Student: The target is the ribonuclease VapC from Deinococcus.

Target sequence: MIRLLLDTDTISLAVRGEGAVRRHLAATPLTELAVSSVTLMELEFGLSLKPARRAAVEAALSLWLPQVTVLDYGPQDALITAHIRVALRQQGQPTQPYDLLNAGMALARGLMLVTHNTREYERVDGLRLADWMGDTI

Starting antibody Fv: VH: EVQLVESGGGLVKPGGSLKLSCAASGFNFDTGIASWVRQSPEKRLEWVATINPRYGVEYYPDSVKGRFTISRDNAKNTLYLQMSSLRSDDTAIYYCTRGVSKNWGMAYWGQGTILTVSS VL: DIVVTQSPKFMSTSAGDRVSITCKARQDIGNYLNWYQQKPGQSPKLLIYRASNRFTGVPDRFTGSGSGTDFTLTISSVQSEDVADYFCQQTQSQFTTFGAGTKLELK

Tutor: All structures and binding effects here are computed predictions, not experimental findings.

Student: With each chain numbered sequentially, what does VH Y59F do?

Tutor: It is predicted to impair binding. In CDR-H2, VH Y59 hydrogen-bonds to the backbone of target L107 and rests against G110. Phenylalanine keeps the ring but lacks the hydroxyl, so that bond probably matters, although the variant cannot be placed reliably. The starting design remains the template, the design on which mutations are made.

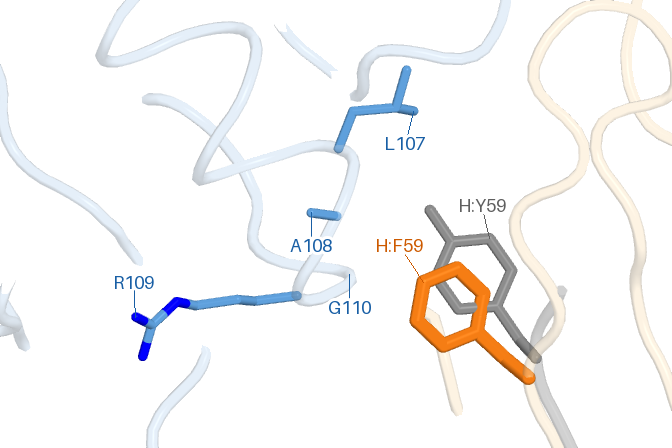
VH Y59F near target L107 and G110, with the old side chain gray, the new one orange and target residues blue. Only one of the repeated predictions is pictured each time, with dashes for its possible hydrogen bonds; only those that persist from model to model count as bonds in the text.

Student: What about VH G32Y with VH Y55F?

Tutor: This variant is expected to be a much weaker binder, with no dependable pose. VH G32 only grazes target D125, while VH Y55 nestles among target H83, I84, L107, V124 and D125, its backbone bonding to H83. Either crowding at the former glycine or loss of the hydroxyl could be responsible.

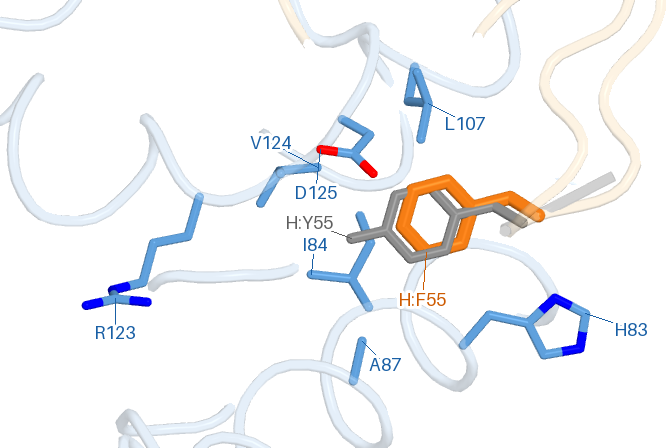
VH Y55F among target H83, I84, L107, V124 and D125.

Student: And VH T31S, V57L and S101L with VL D28G?

Tutor: Together they are predicted to impair binding severely. In the template, VH V57 touches target I80 and L107, and VH S101 lies against target D125. VL D28 brushes target R3 and H24, and VH T31 has no lasting contact. The larger leucines may fit poorly, but the variant's placement is too uncertain to tell.

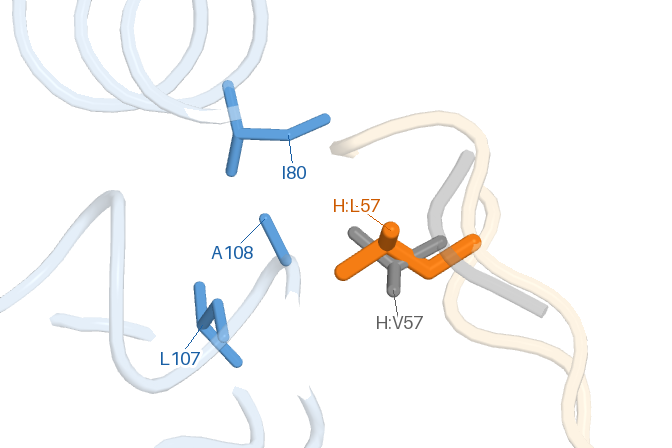
VH V57L beside target I80, L107 and A108.

Student: What happens with VL G30L and Q92Y?

Tutor: The variant is predicted to bind more tightly and becomes the template. In CDR-L3, VL Y92 gives up glutamine's hydrogen bond to target R3 but lies against R3, L4 and M112, keeping the backbone bond to R128. VL L30 just reaches target H24, M112, A130 and T136, where glycine had no stable contact. VL S93 also gains a bond to target R3, and VL Q94 to the target R109 backbone. Better coverage of nonpolar surface may help, though neither mutation can be credited alone.

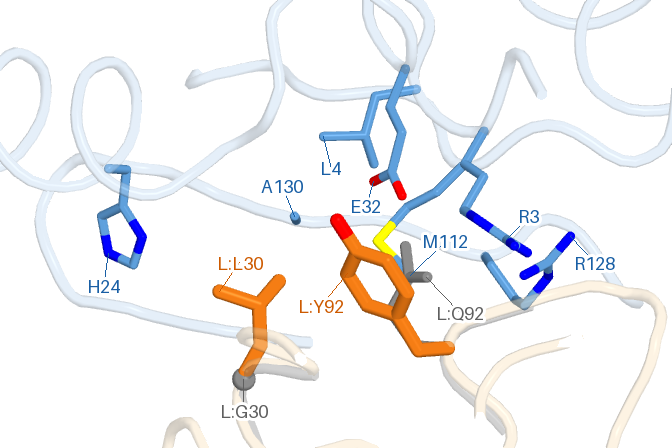
VL Q92Y and G30L with target R3, L4, H24, M112 and R128.

Student: Does VL Y92E change anything?

Tutor: It is predicted to bind far more weakly, so tyrosine stays. No reliable pose emerges, but glutamate removes the ring that covered target R3, L4 and M112. Despite the nearby arginines, this spot seems to prefer aromatic packing to a negative charge.

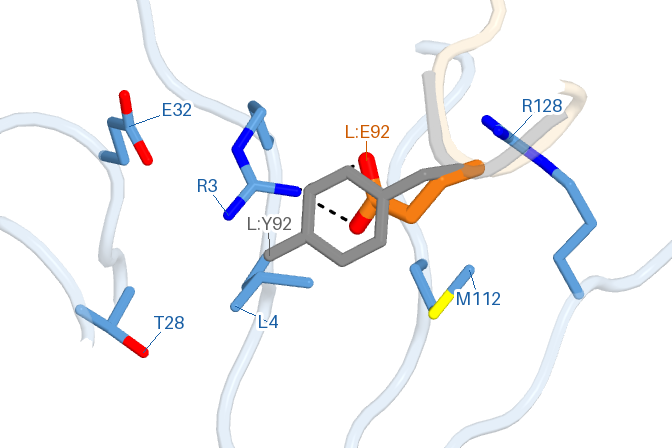
VL Y92E near target R3, L4, M112 and R128.

Student: How does VL F95N fare?

Tutor: It is expected to be a stronger binder and is carried forward. VL F95 leaned on target M1, whereas asparagine has no persistent contact. VL Q27 gains a hydrogen bond to target R3, while VL T91, S93 and Q94 lose theirs to target R128, R3 and R109, respectively. These contacts do not readily explain the gain.

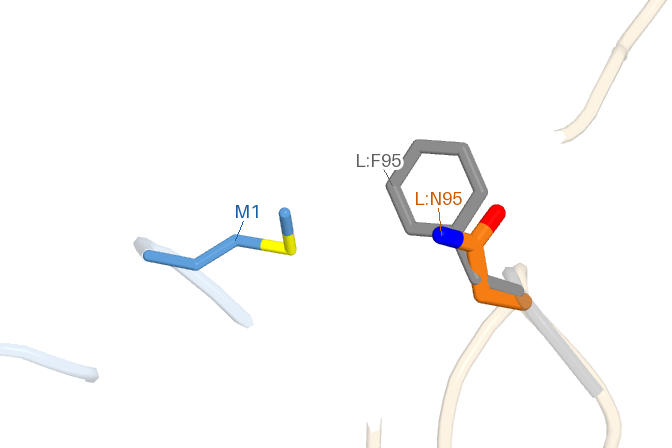
VL F95N beside target M1.

Student: What of VH T31S, Y55R and V57N with VL L30F?

Tutor: This set is predicted to impair binding greatly, and its pose is unresolved. VH T31 and VL L30 touch the target only lightly, but VH Y55 and V57 cover the patch around target I80, I84 and L107. Charged and polar replacements plausibly suit those nonpolar residues poorly, though no mutation is isolated.

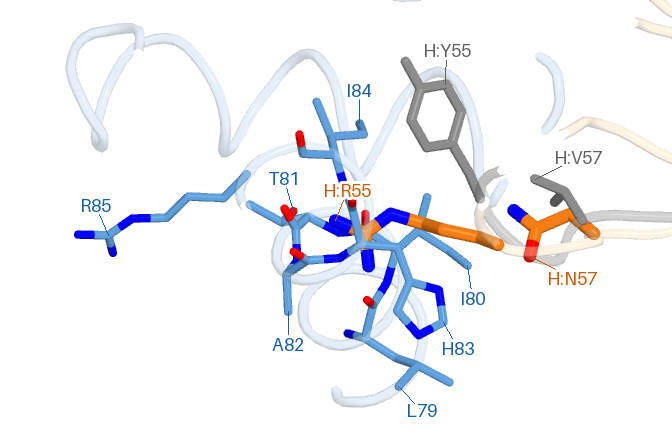
VH Y55R and V57N laid onto the template's pose, near target I80, H83 and I84.

Student: And VH T31S and R54K with VL N31G and T91E?

Tutor: These are predicted to improve binding, and all enter the template. VH K54 keeps the salt bridge to target D125 and lies against it, where arginine lay against A87. VH S31 loses a faint contact with D125. VL G31 forms a backbone-to-backbone hydrogen bond with target D135 that asparagine lacked, perhaps through glycine's flexibility. VL E91 skims target R128, as threonine did, and also M112. Elsewhere, VL D28 engages target H24 and A27, VH I33 settles on target G126, and VL Q27 loses its bond to target R3. The credit belongs to the set.

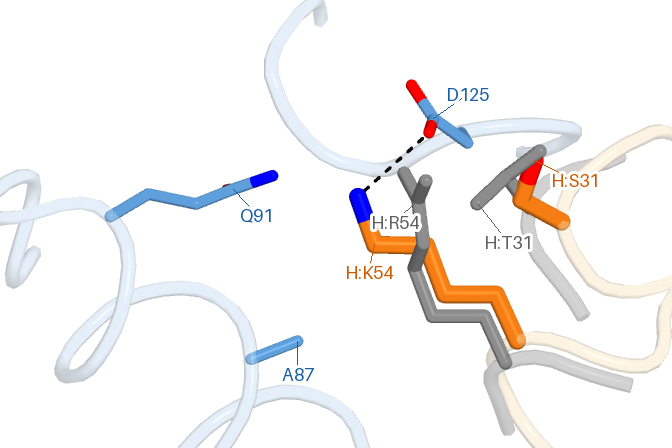
VH R54K and T31S with target A87, Q91 and D125.

Student: What do VH I33V and VL Q27M do?

Tutor: Predicted binding is about the same, so the template stays. The shorter VH V33 has less contact with target G126, and VL M27 trades a hydrogen bond to target E32 for packing against P29. VH K102 gains bonds to the backbone of target E122 and V124, while VL R26 nears the like-charged target R3. Gains and losses may cancel.

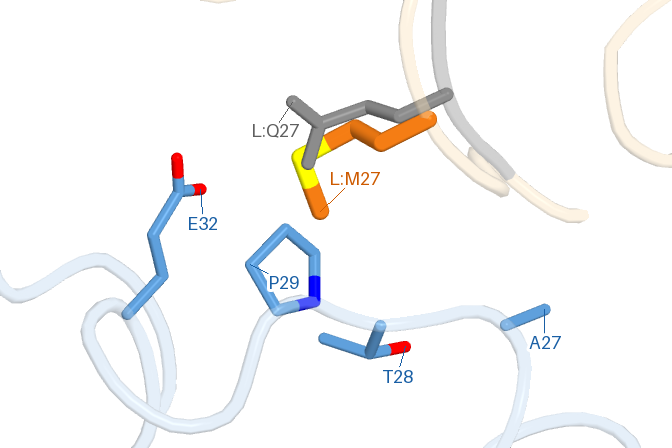
VL Q27M near target P29 and E32.

Student: How about VH Y59R with VL S93N?

Tutor: The pair is expected to give a far weaker binder. VH R59 loses tyrosine's hold on target L107 and G110 and merely grazes R109. VL N93 contacts target M1 and R3, where serine brushed R3 and R128. The pose shifts, adding some contacts but breaking the bonds from VL Q27 and D28 to target E32 and H24. As with VH Y59F, losing the tyrosine is a likely cause.

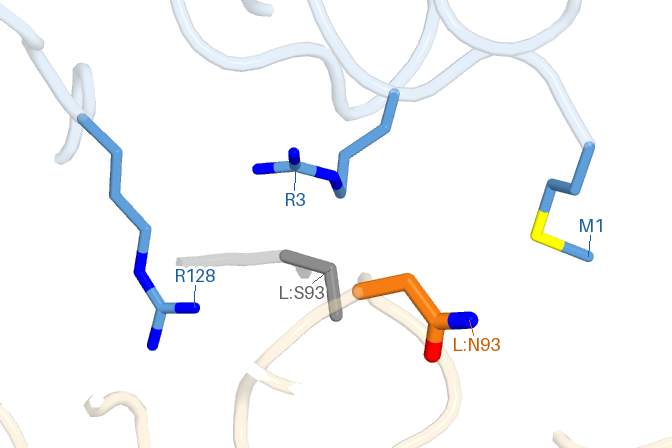
VL S93N near target M1, R3 and R128.

Student: What comes of VH N52V, Y55R, V57W and Y59D?

Tutor: This variant is predicted to bind much more weakly and cannot be positioned with confidence. VH N52 and Y55 hydrogen-bond to the target backbone at D125, VH Y59 does so at L107, and VH V57 touches target I80. Replacing them together probably spoils both the shape and the bonding of CDR-H2.

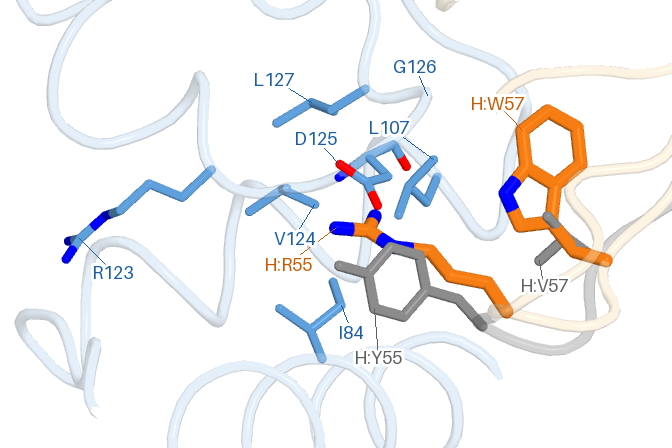
VH Y55R and V57W laid onto the template's pose, near target I84, L107 and D125.

Student: And VH N52Q and Y59D with VL Q27Y and Y92L?

Tutor: They are predicted to impair binding sharply, leaving the new contacts uncertain. In the template, VH N52, VH Y59 and VL Q27 bond to target D125, L107 and E32, respectively. VL Y92 covers target L4 and M112 and now bonds to W132, which a leucine side chain cannot do. Any of these changes could contribute.

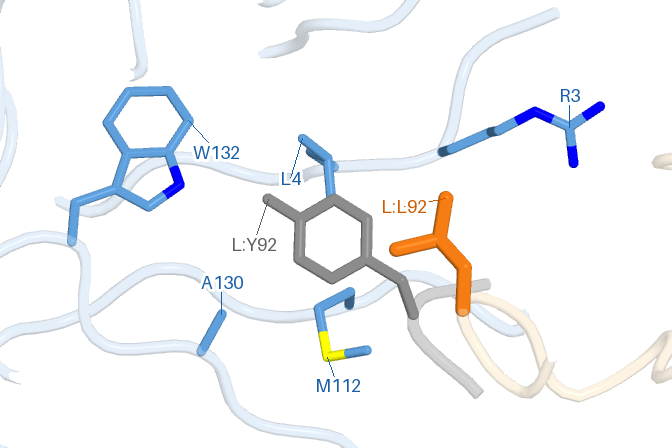
VL Y92L among target L4, M112 and W132.

Student: What does VH F29L do?

Tutor: Binding is predicted to be essentially unchanged, and the mutation is not kept. Neither residue at this CDR-H1 position makes lasting target contact, which may explain the tolerance. VH K102 gains a bond to the target E122 backbone without evident benefit.

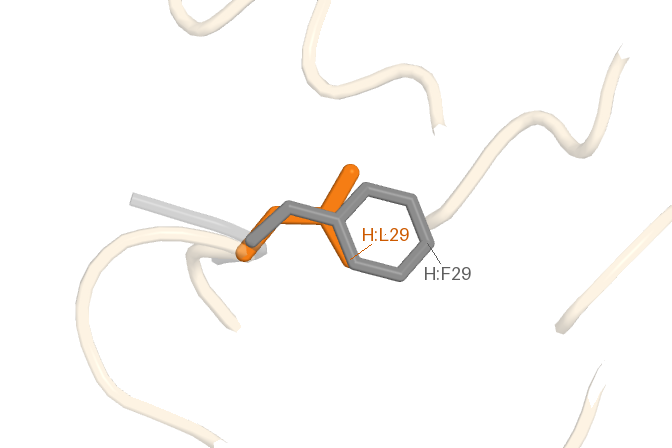
VH F29L, with no target residue close enough to be drawn.

Student: And VH Y55D?

Tutor: It is expected to be a much weaker binder, with no trustworthy pose. The tyrosine spans target H83, I84, L107, V124 and D125. Aspartate is likely too small and polar for that patch, and target D125 may repel it.

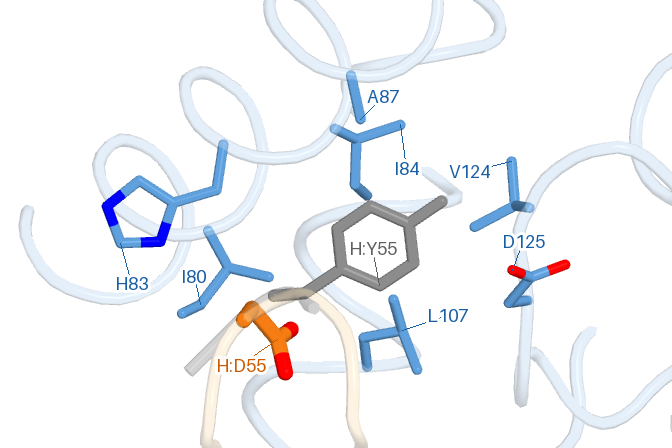
VH Y55D laid onto the template's pose, among target H83, I84, L107 and D125.

Student: How does VL D28Y fare?

Tutor: It is predicted to bind more weakly. Like aspartate, tyrosine bonds to target H24 and rests on A27. However, VL L30 loses its packing against target W132, and VL Y92 its hydrogen bond there, suggesting that the larger ring disturbs its neighbors.

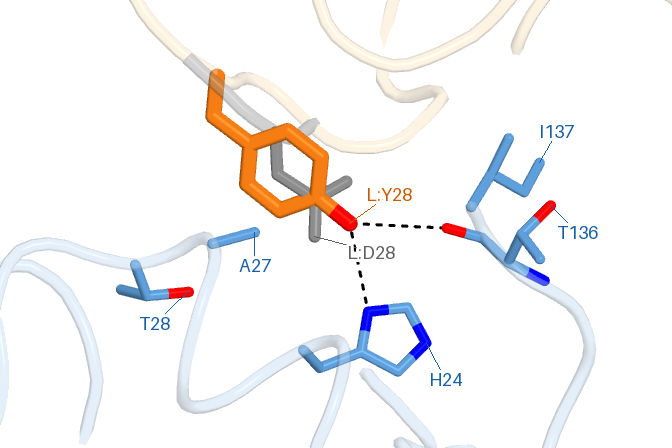
VL D28Y beside target H24 and A27.

Student: What about VL L30I with S93R?

Tutor: The pair is predicted to impair binding heavily, and the pose is uncertain. VL L30 sits against target H24, W132 and D135, while VL S93 lightly touches target R3 and R128. Isoleucine's different branching may fit badly, or those arginines may repel the new one.

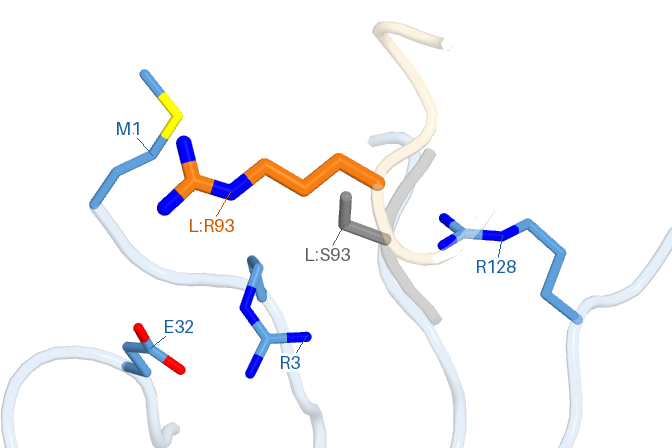
VL S93R near target R3, E32 and R128.

Student: And VH I33V with VL L30Y, Y92H and S93N?

Tutor: This is expected to be a weaker binder. VL Y30 bonds to target W132 and contacts M112 and A130 instead of H24 and D135. VL H92 engages target R3 and keeps M112 but loses L4, R128 and W132. VH V33 only skims target G126, as VL N93 does R128. The pose shifts, and VL D28 loses target H24 and A27 while VL Y32 loses A130. These losses may outweigh the new bonds.

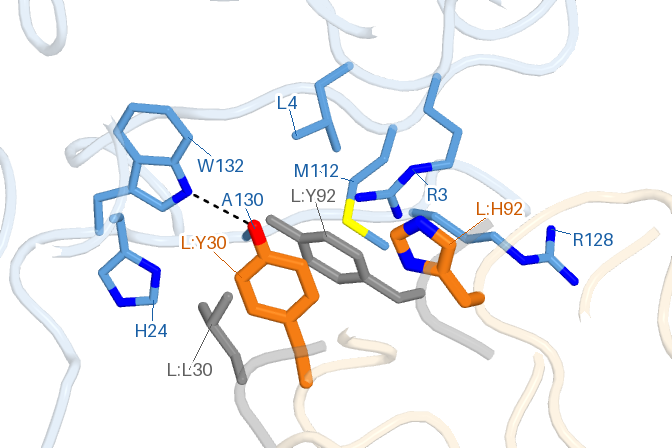
VL L30Y and Y92H with target R3, M112, A130 and W132.

Student: Which design is best overall?

Tutor: It is the template carrying VH T31S and R54K with VL G30L, N31G, T91E, Q92Y and F95N. It is predicted to bind far more tightly than the start, with moderate confidence in its modelled interface.

Final sequence: VH: EVQLVESGGGLVKPGGSLKLSCAASGFNFDSGIASWVRQSPEKRLEWVATINPKYGVEYYPDSVKGRFTISRDNAKNTLYLQMSSLRSDDTAIYYCTRGVSKNWGMAYWGQGTILTVSS VL: DIVVTQSPKFMSTSAGDRVSITCKARQDILGYLNWYQQKPGQSPKLLIYRASNRFTGVPDRFTGSGSGTDFTLTISSVQSEDVADYFCQQEYSQNTTFGAGTKLELK

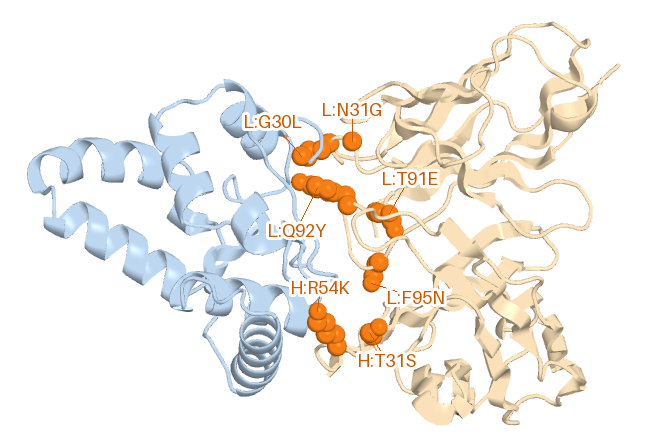
The final complex, with the target pale blue, the binder pale orange and side chains that differ from the start as orange spheres.

Student: What does this target want from a binder?

Tutor: In CDR-H2, the predictions favor tyrosine at VH 55 against target H83, I84 and L107, and tyrosine at VH 59, whose hydroxyl can reach the L107 backbone. Alongside them, a small nonpolar VH V57 meets target I80, while polar VH N52 and positive VH K54 hold target D125, though these were never varied alone.

In VL, they favor tyrosine at 92 against target L4, M112 and W132, and aspartate over tyrosine at 28 beside target H24. Leucine at VL 30 and glycine at VL 31 reach target D135, but each arrived with other mutations. VL 95 needs no aromatic ring. The predictions argue against acidic residues at VH 55 or VL 92, removing the VH Y59 hydroxyl, and added bulk in CDR-L1 that disrupts the contacts around target W132.